Designing a minibinder against a DUF4102 domain-containing protein

The chemical problem at this site is to cover a long, largely helical surface where aliphatic and aromatic side chains lie among charged ones. A binder must bury the oily groups closely without cutting the charges off from water or a partner. The target is a DUF4102 domain-containing protein from Sphingomonadaceae, and the starting design is a 63-residue minibinder with two helices.

Target: MLNDAKIRAVKPRDKAFKLTDSNRLYLLVPPSGSKLWKWSYVYDGKQKTLALGSYPLISLVQARTLRDEARSQLAEGRDPSVIRKLKIEANLEAGRNTFERVARKWHENARSQWARIHADDVIRILERDVFPIIGALPLTDLTPPKVLEVLKIVEDRGAVETAKRLRQRISAVRHA

Starting design: MKNEIYEEQIKKLKFYLDILKRKLAKIEKSPDANSPSGREVKFVLPILIDIYEFAIKEIEKKL

Modelled complex:
Amino acid sequence: MLNDAKIRAVKPRDKAFKLTDSNRLYLLVPPSGSKLWKWSYVYDGKQKTLALGSYPLISLVQARTLRDEARSQLAEGRDPSVIRKLKIEANLEAGRNTFERVARKWHENARSQWARIHADDVIRILERDVFPIIGALPLTDLTPPKVLEVLKIVEDRGAVETAKRLRQRISAVRHA
Amino acid sequence: MKNEIYEEQIKKLKFYLDILKRKLAKIEKSPDANSPSGREVKFVLPILIDIYEFAIKEIEKKL
Repeated sequence: MLNDAKIRAVKPRDKAFKLTDSNRLYLLVPPSGSKLWKWSYVYDGKQKTLALGSYPLISLVQARTLRDEARSQLAEGRDPSVIRKLKIEANLEAGRNTFERVARKWHENARSQWARIHADDVIRILERDVFPIIGALPLTDLTPPKVLEVLKIVEDRGAVETAKRLRQRISAVRHA
Repeated sequence: MKNEIYEEQIKKLKFYLDILKRKLAKIEKSPDANSPSGREVKFVLPILIDIYEFAIKEIEKKL
């Protein structure tokens, strides 16, 4: 079994070589000096290899956790390599679905049910106060703290607009 | 398999949605709810909640 001291001490050679852990997990060390976590398995009678990431970004403990997750998927009759590819594709698709893109689709879908003035107010507020802050973020990256940051800015704008309206009313009285 | 990935995305968004709904409920009970600042938040936060709900339904269509 591997330990962190052995992994840190290993140096690259002229040819790629492997350092084996348990349950078919290994560290591949190519001549470049990278340290790459790999897991070997059999699916549908075929030998396959799953890449789990690079040491030290992926620690030994993390690599063992990822291997065990993949072993569980395999035990359920699923190919862990296919699941990973589908996850990557779904994450890329989610990254293209920004908050602004989703919100504009929502607005188009919902506006037929609203008064025109209300529909215009909704999109105006989104464009003014919301999209500049979070519009470019993928929806799955839009955490509650980030949404609360938007709400704080909206709250602060409300206070500023109240002050502007008061000043405008004072000016109008003096003009009249 | 794709369904499992979409289900995890839905679970994450539902968790965020619940937090935002709890925030809205607290704002509605706050003494400051009718201040100019409170009214702006009460207008915007339900819109954000509706967009989250819409996003969840759109992902659910892929299941």

All structures and effects here are computed predictions of the binding interface, not measurements. Each mutant is compared with the parent, the best design so far. In what follows, residues numbered up to 63 are the binder's, and higher numbers are the target's.

1. Next to the parent, the I5W/F43V/I51M/F54Y mutant is predicted to bind far worse. In helix 2, F54 lies across target V102, K105, W106 and N109, whereas tyrosine keeps only V102. M51 trades L126 for V102, V43 loses H118, and W5 in helix 1 loses L86. Thinner packing at several places probably explains the drop.

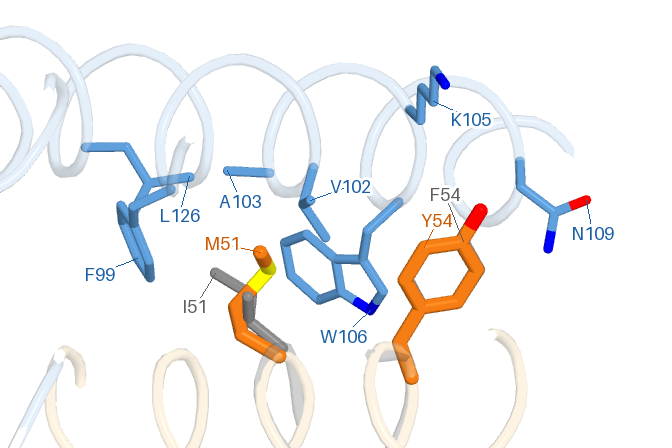
I51M and F54Y near target V102, W106 and L126, with old side chains gray, new ones orange and target residues blue. Each close-up shows one of several predicted models, with close polar atoms joined by dashes; some don't hold up in repeat predictions, and the text doesn't count them.

2. Checked in silico, Y6R/D50P/I51M/F54L looks like a large downgrade. Again M51 misses target L126, while L54 falls short of N109 and R6 gives up the hydrogen bond to E93. P50 still touches W106, but proline has no amide hydrogen and may distort helix 2, whose first turns lose their hold on E155.

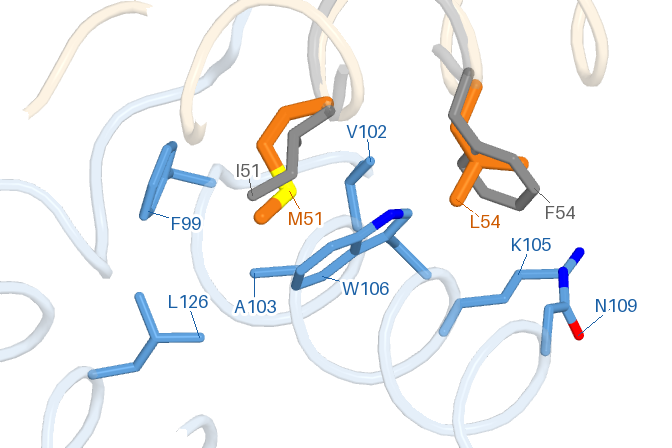
I51M and F54L beside target F99, W106, N109 and L126.

3. Versus the parent, M1Y/L13Q/K23I/V44S is predicted to bind worse. Y1 extends the N-terminal contact from target R78 to V82, I83 and L86 and bonds to the D79 backbone, while I23 stays on L148. However, Q13 and S44 put polar groups where hydrocarbon covered L139 and V154, and both barely engage. Those losses plausibly outweigh the gain at the tip.

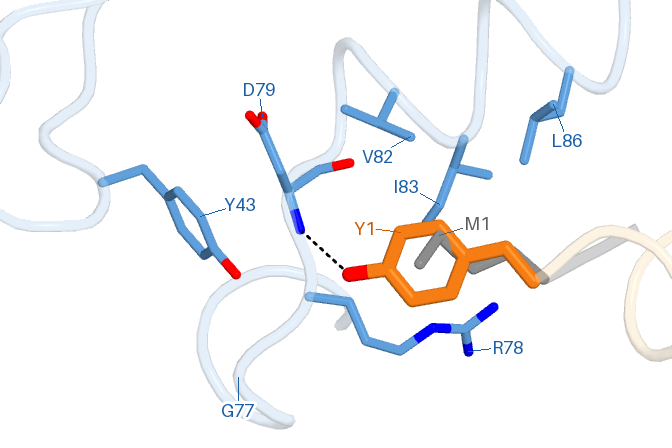
M1Y near target R78, D79, I83 and L86.

4. The Y6I/S37R/D50M mutant, set against the parent, is computed to be a roughly equivalent binder. R37 exchanges serine's hydrogen bond to the target E155 backbone for a salt bridge with D156. I6 lets go of E93, and M50 rests on W106 as aspartate did. The lost hydrogen bonds appear either modest in value or compensated.

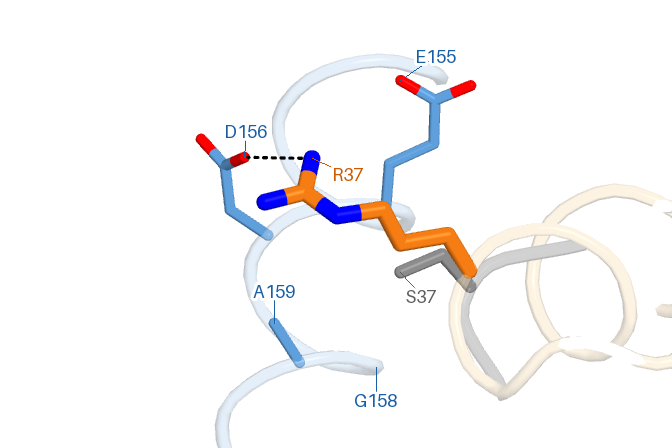
S37R beside target E155 and D156.

5. Compared with the parent, E4Y/L20F/F54V/A55I is predicted to bind worse. F20 adds target P144 and I55 adds V102, but V54 retains only W106 from the ring's broad footprint. Y4 reaches I83 and removes a like-charge pairing with E76, at the price of the R78 salt bridge. Shrinking position 54 is a likely cost, though it is not isolated.

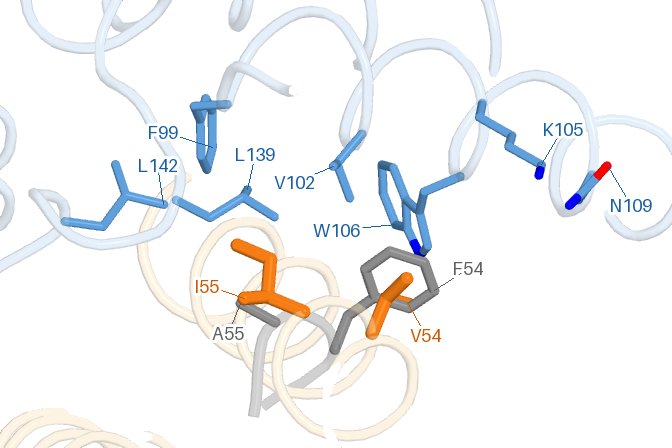
F54V and A55I near target V102, W106 and L139.

6. In the model, M1N/Q9F/P36L/V41Y is a large step down. F9 settles on target A90 and A94, which glutamine only grazed, but N1 leaves R78 and L36 makes little contact. Y41 lies on L151 instead of E155, while binder S37 loses its hydrogen bond and F43 loses H118. The bulkier start of helix 2 may seat poorly.

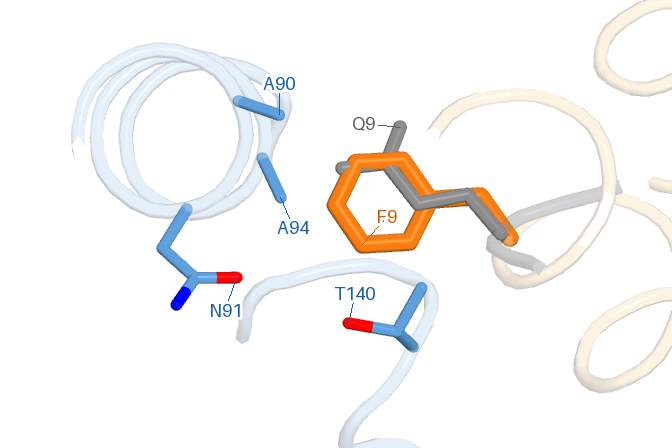
Q9F beside target A90 and A94.

7. Against the parent, L13V/E40D/V44A/A55L is expected to bind much less well. The shorter V13 and A44 abandon target L139 and V154, and D40 brings its negative charge close to E155. L55 reaches N97 and V102 as well as L139, but the whole binder shifts. Lost packing and repulsion could both contribute.

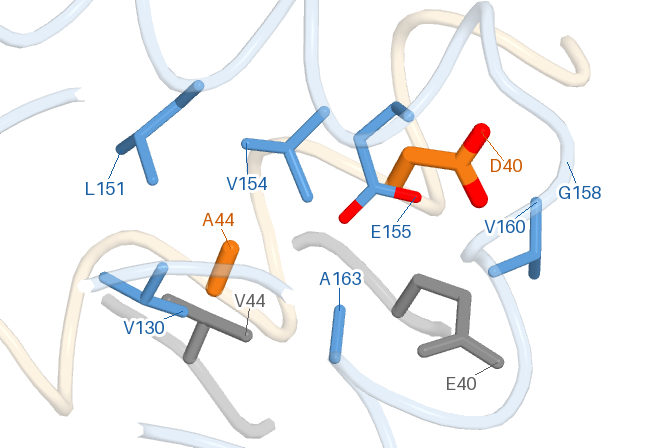
V44A and E40D near target L151, V154 and E155.

8. The K12V/L20V/I51M mutant is predicted to be a far weaker binder than the parent. No reliable bound arrangement emerges, so only the old contacts can be read. K12 bonds to the target T140 backbone, which a valine side chain cannot do, and L20 covers V147. I51 nestles among F99, A103, W106 and L126, and flexible methionine may fit there less well.

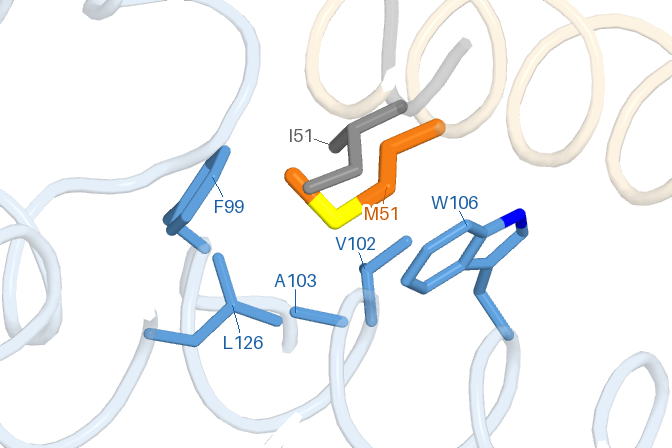
I51M with target F99, A103, W106 and L126.

9. Next to the parent, I5V/P36A/D50E is predicted to bind about equally well. V5 loses target L86 but keeps K87 and A90. A36, like proline, only brushes G158 and T162, and E50 stays on W106. These conservative mutations seem to leave the central packing largely intact.

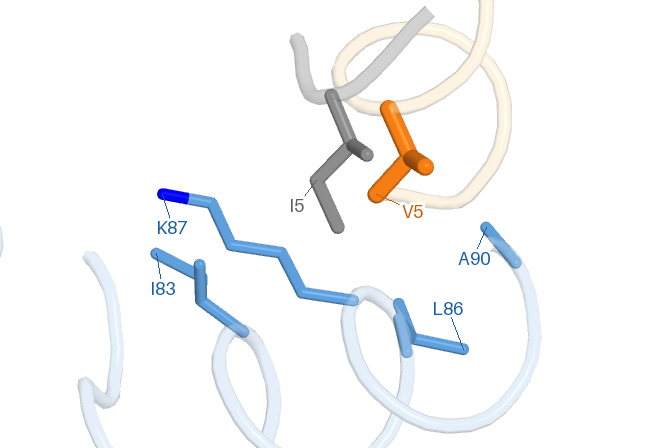
I5V beside target L86, K87 and A90.

10. Checked in silico, L20F/I47M/Y52E/E58G looks like a wash. F20 adds target P144, while M47 keeps W106 and L126 but loses V122. E52 gives up tyrosine's packing and its hydrogen bond to the L142 backbone, and G58 removes the K105 salt bridge. The contacts do not explain why so much loss costs so little.

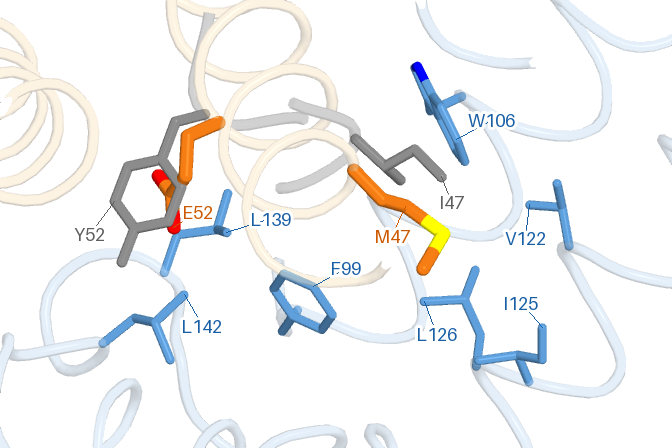
I47M and Y52E near target W106, V122, L126 and L142.

11. Versus the parent, I19T/L20A/F54V/K62M is computed to bind worse. T19 stays on target P144, but A20 no longer reaches V147, V54 loses K105 and N109, and M62 cannot pair with E93. The binder shifts, gaining contact with T140 and releasing E155. Trimming hydrophobic side chains on both helices probably loosens the fit.

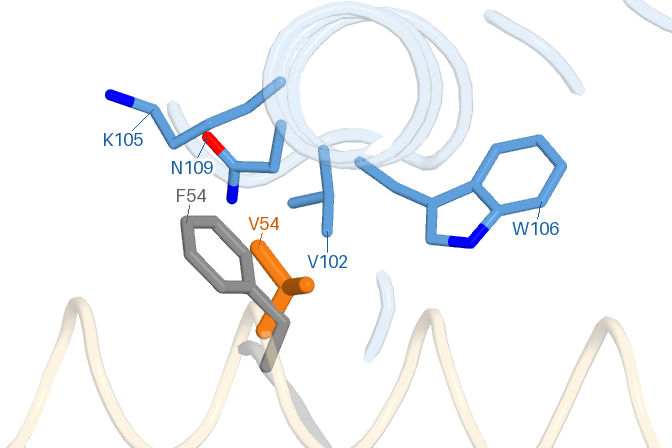
F54V beside target V102, K105, W106 and N109.

12. The K12M/L45Y/F54L mutant, set against the parent, is a much weaker binder by prediction. The model cannot place it with confidence. It removes the lysine that bonds to target T140, puts a large polar ring where L45 meets L151, and takes the flat ring away from W106. Any of these could be responsible.

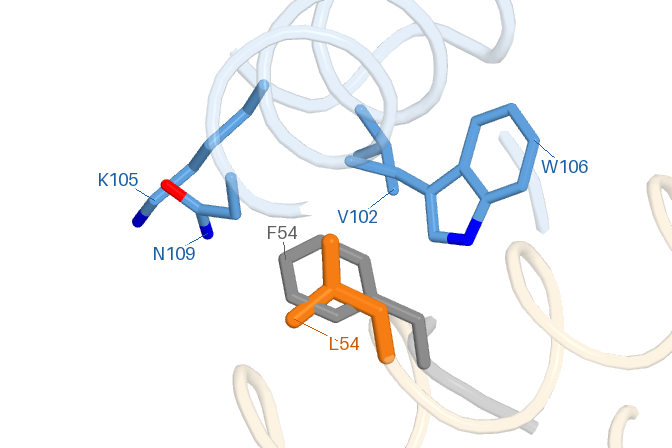
F54L with target V102, K105, W106 and N109.

13. Compared with the parent, F43V/D50Y/I51V is predicted to bind worse. V43 exchanges target H118 for V122. V51 keeps F99 and finds V102 and L139, but loses A103, W106 and L126, while Y50 spreads over V102 and W106. Extra bulk at the rim apparently cannot make up for smaller side chains within the interface.

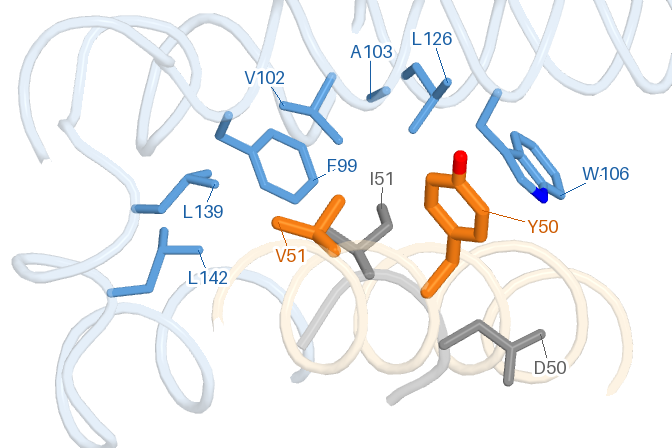
I51V and D50Y near target F99, V102, W106 and L126.

14. In the model, K2M/K23M/A55W is an upgrade. M2 stays on target L86, and M23 adds V147 to L148, both now offering uncharged chains to hydrophobic partners. W55 spans N97, V102 and L139, where alanine met only L139. Leucine reached the same residues in mutant 7, so reach alone is no guarantee, and the methionines may share the credit. This mutant becomes the parent.

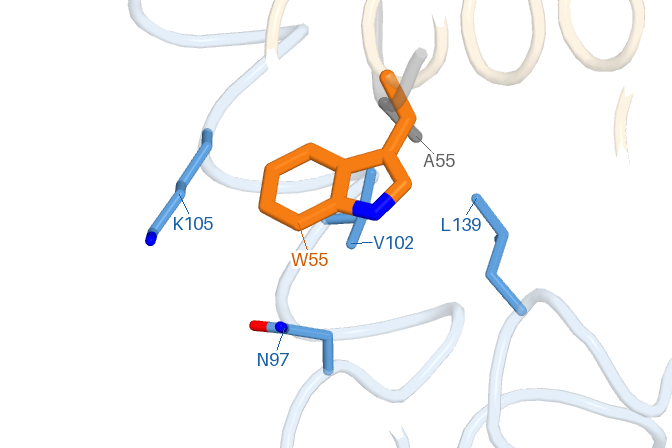
A55W beside target N97, V102 and L139.

15. Against this new parent, Q9M/Y16I/I19D/S37G is expected to bind better. I16 packs against target T140 as well as L142. M9 has no steady partner, D19 nearly leaves P144, and G37 loses serine's backbone hydrogen bonds. Nearby, binder P36 gains T162 and V41 gains L151, so glycine may let helix 2 settle differently, though the contacts single out no cause. All four mutations are carried forward.

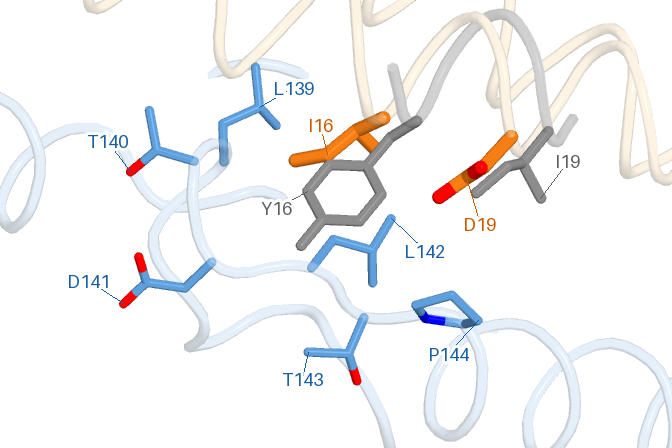
Y16I and I19D near target T140, L142 and P144.

16. The E4V/F43L/D50F mutant is predicted to be a weaker binder than the parent. V4 forfeits the salt bridge to target R78, and L43 trades H118 for L126. F50 covers V102, K105 and W106, but the binder shifts and its L13 leaves L139 and T140. As in mutant 13, a ring at 50 accompanies a smaller residue at 43, so their effects cannot be separated.

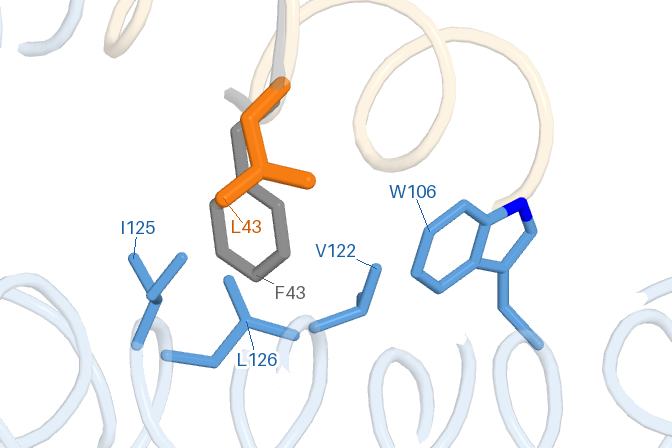
F43L near target V122, I125 and L126, with the old binder laid onto the new pose.

17. Next to the parent, L20R/E40D/F43W/F54Y is predicted to bind far worse. R20 brings a charge to hydrophobic target V147, the shorter D40 slips off V154, and Y54 loses V102. W43 adds V122, but neighbouring binder I47 loses L126, which suggests crowding. Keeping both rings aromatic is not enough in this combination.

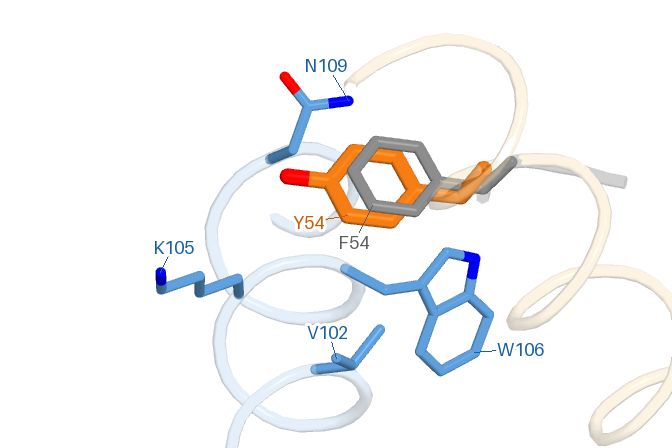
F54Y beside target V102, K105, W106 and N109.

18. Checked in silico, L20F/P36N/I47E/L48Y looks like a severe downgrade. No trustworthy pose is found. In the parent, P36 rests on target T162, I47 against W106, V122 and L126, and L48 against F99. Burying a carboxylate and a hydroxyl among those hydrophobic residues is the likeliest problem, since mutant 10 tolerated both L20F and a nonpolar replacement at 47.

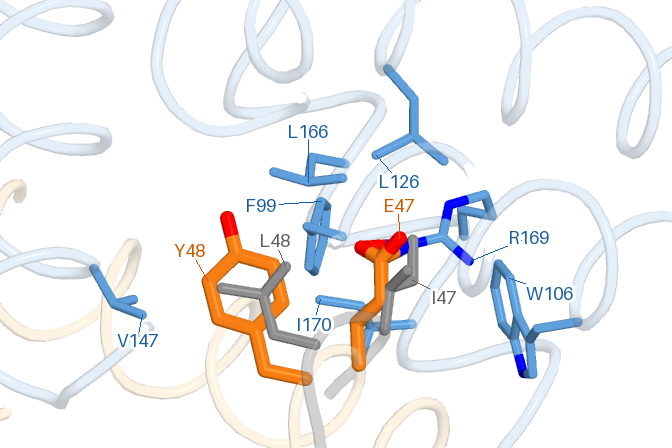
I47E and L48Y near target F99, W106 and L126.

The best design overall is mutant 15, which carries K2M/Q9M/Y16I/I19D/K23M/S37G/A55W. It is predicted to bind far better than the starting design, with a confidently modelled interface.

Final design: MMNEIYEEMIKKLKFILDDLKRMLAKIEKSPDANSPGGREVKFVLPILIDIYEFWIKEIEKKL

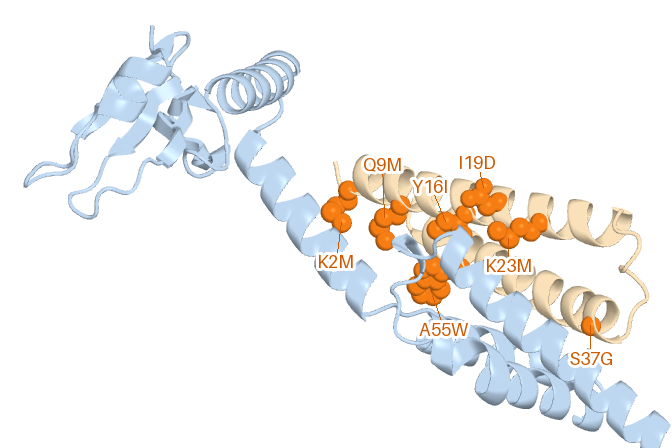
The final complex, with the target pale blue, the binder pale orange and side chains that differ from the start as orange spheres.

The predictions favor a close-fitting hydrophobic face on helix 2, although the mutations came in groups and each preference is an inference. Keep I51 among target F99, A103, W106 and L126, F54 across V102 to N109, and F43 on H118 and I125. Every mutant that changed one of these fared worse. Positions 44, 45, 47 and 48 suit aliphatic side chains facing V154, L151, L126 and F99, and position 55 accommodates tryptophan against N97, V102 and L139.

On helix 1, the models favor nonpolar side chains at 13, 16, 20 and 23 along target L139 to V147, with M1, M2 and I5 around L86 and an acid at 4 beside R78. The polar contacts of binder positions 6, 37 and 58 appear expendable.

The predictions argue against polar or charged groups in the hydrophobic core, smaller residues at 13, 20 or 44, aspartate at 40 near target E155, and proline or an aromatic ring at 50. Above all, they favor adding coverage while leaving the packing around target F99, W106 and L126 undisturbed.